How does a helical binder hold on to a strand whose backbone offers hydrogen bonds, when greasy side chains and acidic groups lie close beside it? That is the problem at this site on TsaE, a tRNA threonylcarbamoyladenosine biosynthesis protein from Alphaproteobacteria. Polar groups give up water when they are covered and need new partners, while nonpolar surfaces need a matching shape.

Target sequence: MAQYPNDNDGNALLALIALADENATRQLGSVLAACLRPLDVIALSGGLGAGKTTLVRAILHALGHAGEVPSPTFTLVQLYDLPLGGVAHVDLYRIADEGELQELGLDELLQTHLCLIEWPERAAASLPAECLTIRLAPGESDQARVAHFLGNPAWRRRLASLISGDG

Starting minibinder, 82 residues: SLEEELERLIEKYIQLIKVAIEETERFIKELRELLSMKKSEEREKEIRRATSTFRLQMEYNIGLIERTLRRIGEAIERILSQ

The binder's second helix meets the target's strand from Val77 to Asp81 and reaches its Glu103, Leu104 and Leu109. The first helix touches target Pro70, Thr75, Gln78 and Glu103. All structures and binding effects here are computed, and only experiments could confirm them. Every swap is in the binder, and each variant is made from and compared with the best design so far, called the reference.

What does Ser52→Thr do? Ser52, on the second helix, rests against target Asp81 and hydrogen bonds to it. Computed binding goes down, and the variant has no reliable predicted placement on the target. Threonine keeps the hydroxyl, so its extra methyl group may crowd the contact or turn the hydroxyl away.

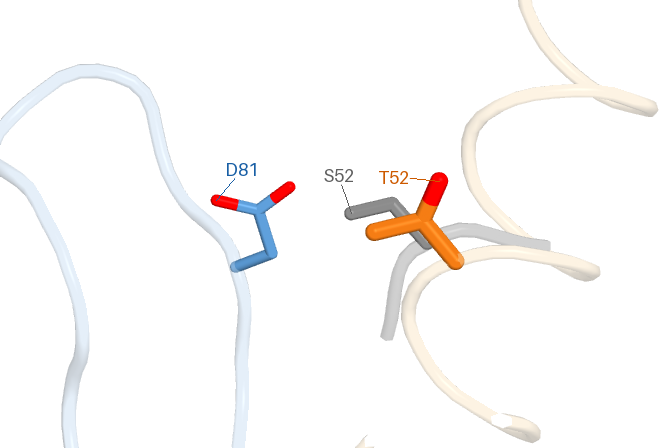
Ser52→Thr beside target Asp81, with the old side chain in gray, the new one in orange and target residues in blue. These views use one predicted model apiece and draw its polar contacts as dashes; the description keeps to bonds found in a majority of the models.

How do Arg26→Trp and Gln57→Val fare together? Arg26, on the first helix, lies against target Pro70. Gln57, on the second, touches target Gln78 and hydrogen bonds to the backbone of Val77 and Leu79. The pair lowers computed binding and leaves the bound arrangement uncertain. Valine's side chain cannot make those bonds and tryptophan adds bulk, so either swap could be responsible.

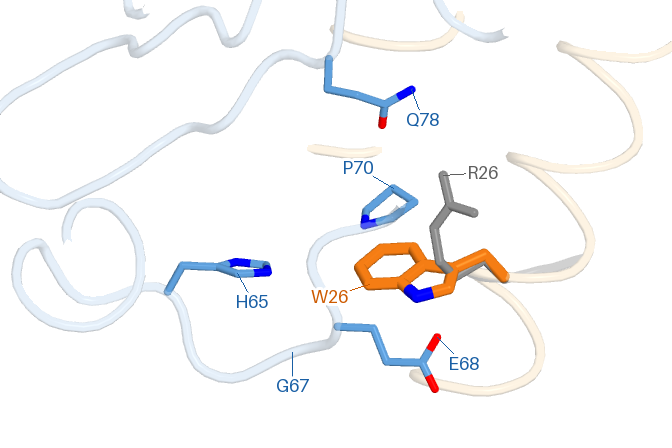
Arg26→Trp, with the variant laid onto the reference's pose, near target Glu68, Pro70 and Gln78.

What follows from Glu46→Ile with Thr53→Val? Both sit on the second helix, where Glu46 grazes target Ala66, while Thr53 leans on target Tyr80 and hydrogen bonds to the backbone of Asp81. Computed binding falls, with no dependable picture of the new contacts. Valine has threonine's shape without its hydroxyl, making a lost hydrogen bond a plausible cause, though the isoleucine may contribute.

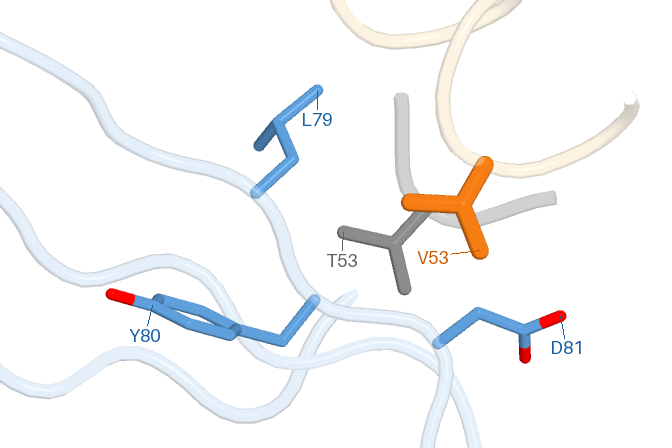
Thr53→Val beside target Leu79, Tyr80 and Asp81.

What about Glu46→Arg alone? This reverses the charge of a residue that only brushes target Ala66. Computed binding goes up, and the variant becomes the reference, carrying Arg46 forward. The arginine makes the same faint contact, so direct contacts do not explain the gain. A more favorable charge balance near the target's acidic groups is one possibility.

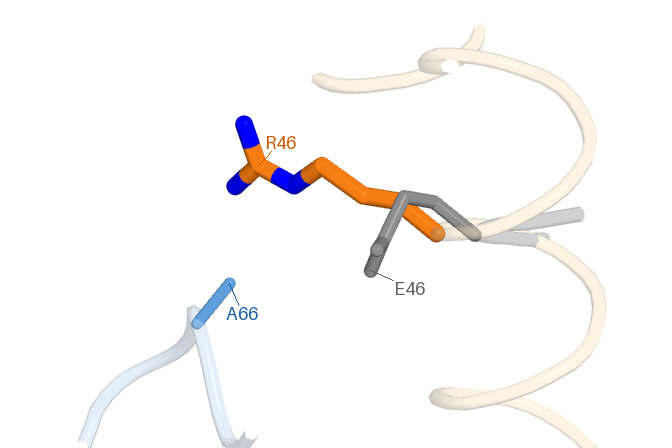
Glu46→Arg near target Ala66.

What happens with Tyr60→Ser? From the second helix, Tyr60 nestles among target Val77, Leu79, Leu104 and Leu109 and hydrogen bonds to the Leu104 backbone. Computed binding drops sharply, and the binder can no longer be placed with confidence. Serine is probably too short either to cover this hydrophobic patch or to bring its hydroxyl to the backbone.

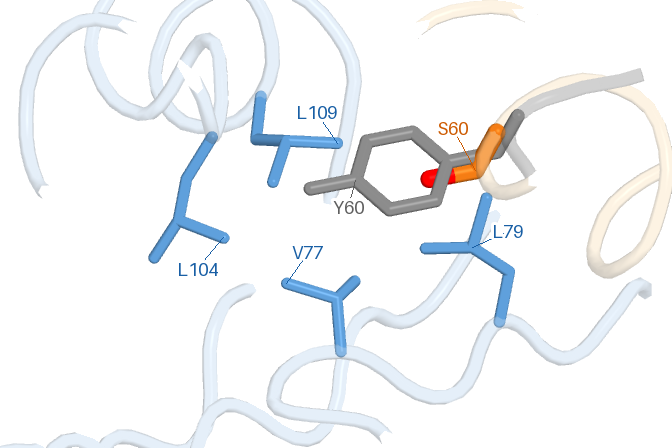
Tyr60→Ser, with the variant laid onto the reference's pose, among target Val77, Leu79, Leu104 and Leu109.

Where do Thr53→Phe and Arg71→Lys lead? Thr53 meets target Tyr80 and the Asp81 backbone, while Arg71, farther along the same helix, lies against target Glu103 in a salt bridge. The result is a large fall in computed binding and an unsettled complex. Phenylalanine removes a hydroxyl and may crowd the strand, whereas lysine keeps the charge but changes its reach. Their effects cannot be separated here.

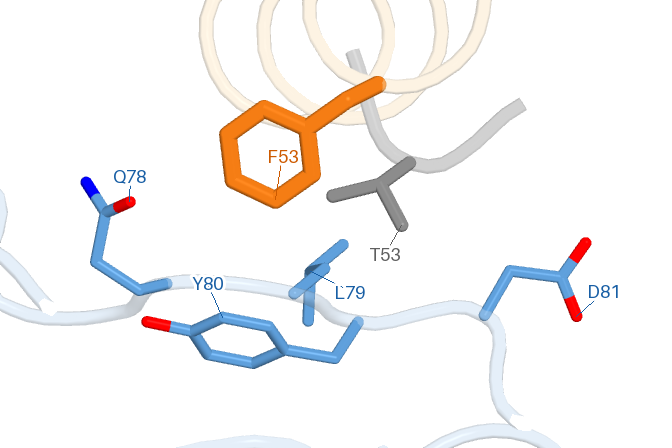
Thr53→Phe beside target Gln78, Leu79, Tyr80 and Asp81.

How does the design respond to Glu22→Gly? Glu22, on the first helix, makes only glancing contact with target Phe74. Computed binding stays about level, and the reference is kept. Glycine has no lasting contact with the target, which suggests that the glutamate adds little in this design.

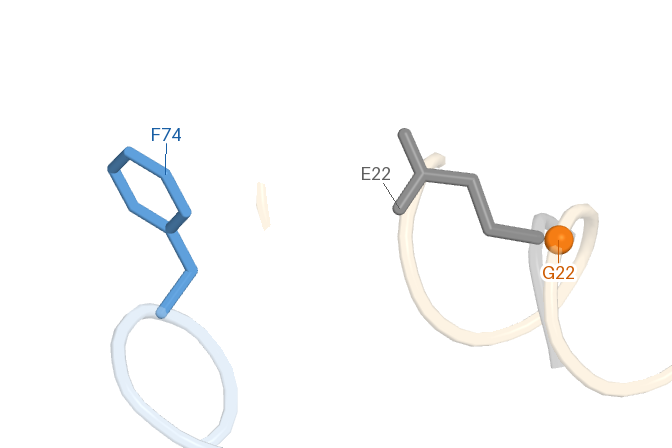
Glu22→Gly near target Phe74.

What comes of Ser52→Tyr? The small residue bonded to target Asp81 now gives way to a ring with a hydroxyl at its tip. Computed binding goes down steeply, and no trustworthy pose emerges. Taken with the threonine result, this suggests that the position has little spare room and needs its hydroxyl close to the helix.

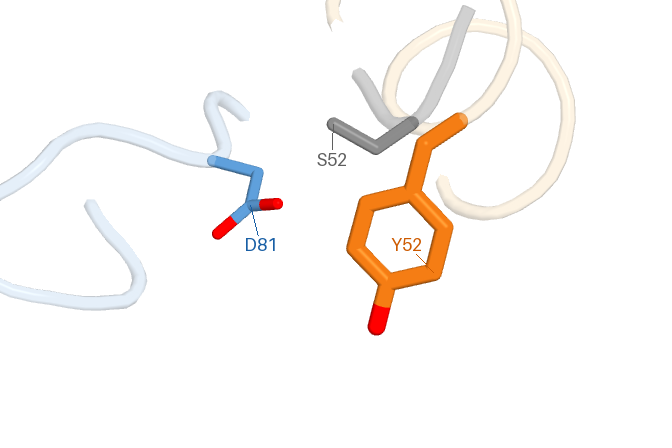
Ser52→Tyr beside target Asp81.

What is the effect of Gln57→Met? The glutamine's amide hydrogen bonds to the target backbone at Val77 and Leu79, and methionine is a nonpolar chain of similar size. Computed binding declines, and the new contacts are uncertain. Because this swap comes alone, it points to the amide itself: filling the space probably does not make up for leaving backbone groups without partners.

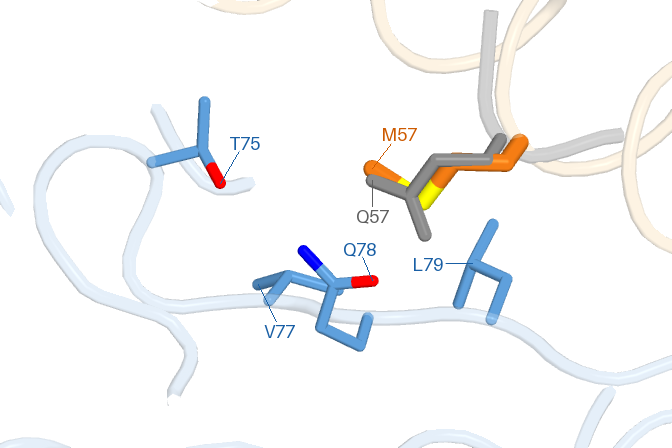
Gln57→Met beside target Thr75, Val77, Gln78 and Leu79.

And Gln57→Lys? Here a flexible, positively charged chain replaces the amide that bonds to the target strand. Computed binding goes far down, without a convincing bound structure. Lysine can donate hydrogen bonds but cannot accept them, so it probably cannot reproduce the pairing, and its charge would be costly to bury.

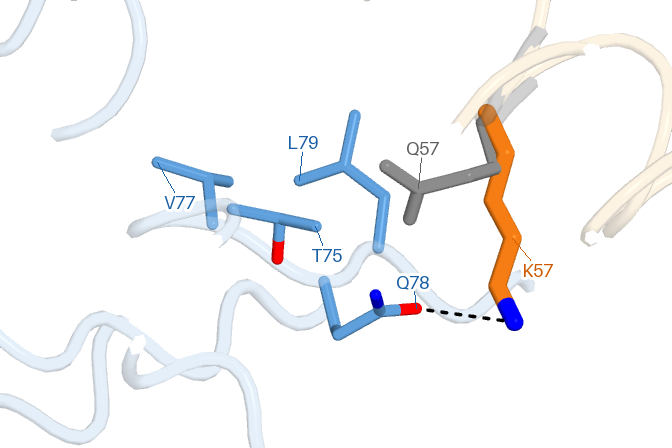
Gln57→Lys near target Thr75, Val77, Gln78 and Leu79.

How does Gln57→Tyr compare? The same link to target Val77 and Leu79 is exchanged for a ring whose hydroxyl can both donate and accept. The loss in computed binding is large, and the binder's position is left in doubt. The rigid ring likely takes up too much room and holds its polar group in the wrong place.

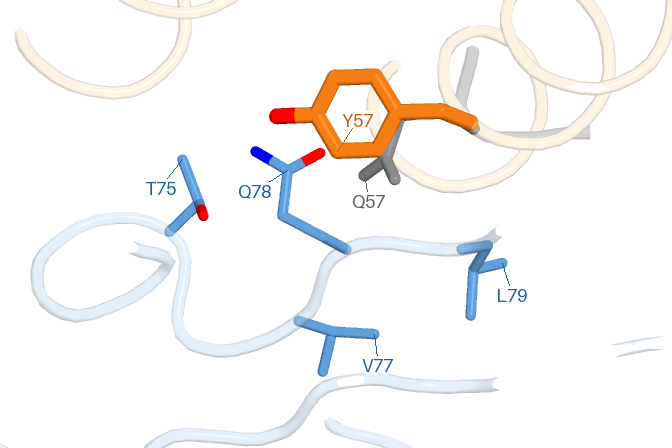
Gln57→Tyr alongside target Thr75, Val77, Gln78 and Leu79.

What if Arg26→His is combined with Gln57→Glu? In the reference, Arg26 rests on target Glu68 and Pro70, and Gln57 bonds to the strand backbone. Computed binding falls a long way, with no secure model of the complex. Glutamate keeps glutamine's shape but loses its donor and adds a negative charge. That explanation fits the other swaps at position 57, although the histidine may share the blame.

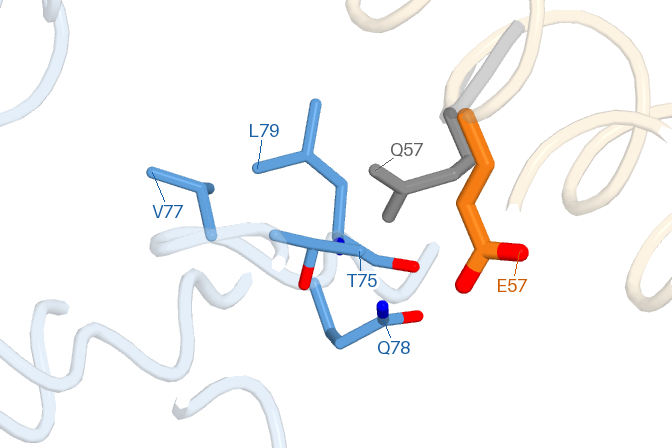
Gln57→Glu beside target Thr75, Val77, Gln78 and Leu79.

What does Glu30→Gln change? Glu30, on the first helix, just skims target Gly67. Computed binding goes down. Gln30 lightly touches target Ala66 and Gly67, and binder Arg49 gains a hydrogen bond to the backbone of target Asp81. These contacts do not account for the decline, and they show that an extra modelled bond need not improve a design.

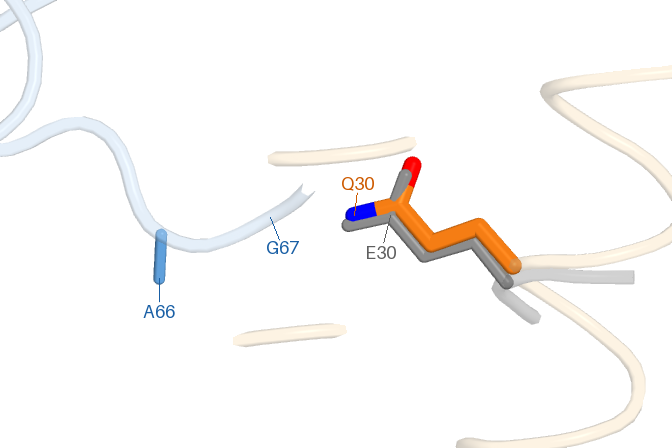
Glu30→Gln near target Ala66 and Gly67.

How does Arg49→Gln turn out? In the reference, Arg49 extends from the second helix to lie against target Pro83. Computed binding rises, so Gln49 joins Arg46 in a new reference. The glutamine hydrogen bonds to the backbone of Gly64 and Ala66 in a target loop. Its shorter, neutral side chain seems well placed to anchor this part of the helix.

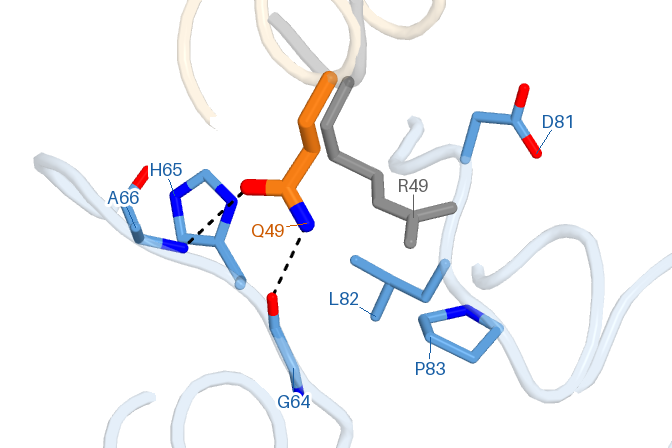
Arg49→Gln with target Gly64, Ala66, Asp81 and Pro83 among the residues drawn.

What do Glu23→His and Glu30→Ile do as a pair? On the first helix, Glu23 hydrogen bonds to target Gln78, and Glu30 scarcely reaches target Gly67. Computed binding goes up, and both swaps are carried into the reference. His23 settles against target Thr75 and Gln78, binder Arg26 picks up a hydrogen bond to that same Gln78, and Ile30 makes no persistent target contact. The rearrangement around the histidine is a plausible cause, but neither swap is tested alone.

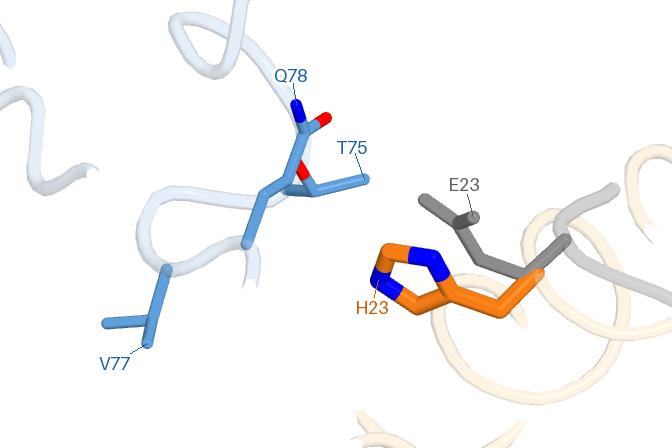
Glu23→His beside target Thr75, Val77 and Gln78.

What results from Glu22→Gly with Arg67→Ile? Glu22 now sits against target Phe74, and Arg67, on the second helix, hydrogen bonds to the backbone of target Gln102. Computed binding drops heavily. Neither new residue keeps a steady hold on the target, and binder Arg26 loses its bond to target Gln78. Since Glu22→Gly made little difference earlier, losing the arginine's long polar reach is the likelier cause. However, Glu22 has more contact in this reference, so the glycine may also matter.

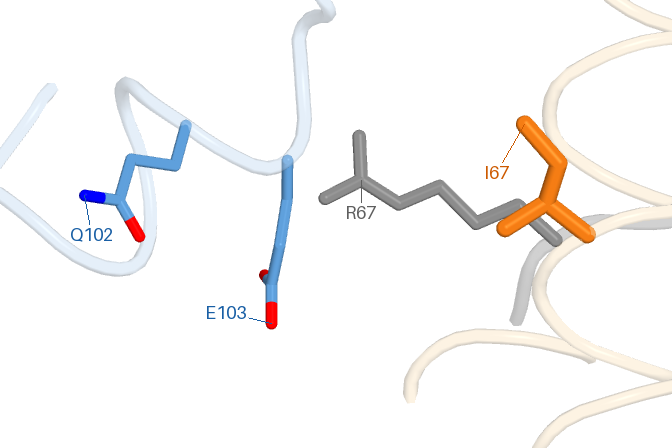
Arg67→Ile near target Gln102 and Glu103.

The best design overall carries Glu23→His, Glu30→Ile, Glu46→Arg and Arg49→Gln. Its computed binding is far above that of the start, and its interface is predicted with confidence.

Its sequence: SLEEELERLIEKYIQLIKVAIEHTERFIKILRELLSMKKSEEREKRIRQATSTFRLQMEYNIGLIERTLRRIGEAIERILSQ

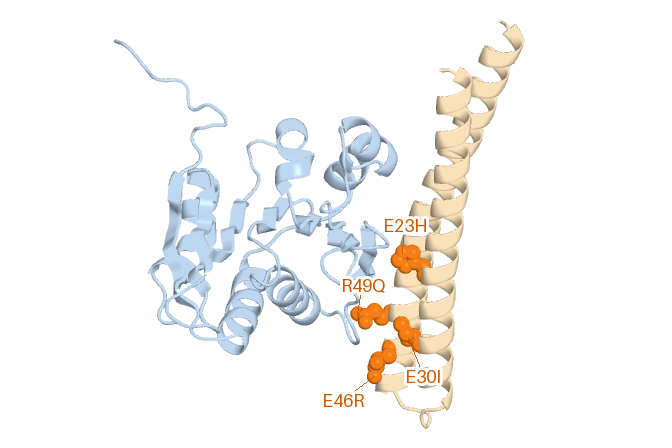
The whole final complex, with the target in pale blue, the binder in pale orange and the side chains that differ from the start as orange spheres.

The predictions favor a binder whose second helix pairs compact polar side chains with the target's backbone. Gln57 bonds to target Val77 and Leu79, Thr53 to Asp81, and Gln49 to Gly64 and Ala66, while Ser52 offers target Asp81 a small hydroxyl. Beside them, binder position 60 favors a large aromatic residue, with tyrosine both covering the hydrophobic patch and bonding to the backbone of target Leu104.

Around this core, the favored design meets target Glu103 with positive charges from Arg8, Lys12 and Arg71, and reaches the backbone of target Gln102 with Arg67. Binder His23 and Arg26 share target Gln78. These roles rest on modelled contacts and paired swaps, so they are less certain. Arginine is also preferred to glutamate at binder position 46, despite minimal contact.

The predictions argue against enlarging the binder's Ser52, shrinking Tyr60, or replacing the Gln57 amide with a nonpolar, charged or aromatic group. More tentatively, they disfavor nonpolar replacements for Thr53 and Arg67. Along the target strand, a similar shape appears insufficient unless the side chain also puts its donors and acceptors in the same places.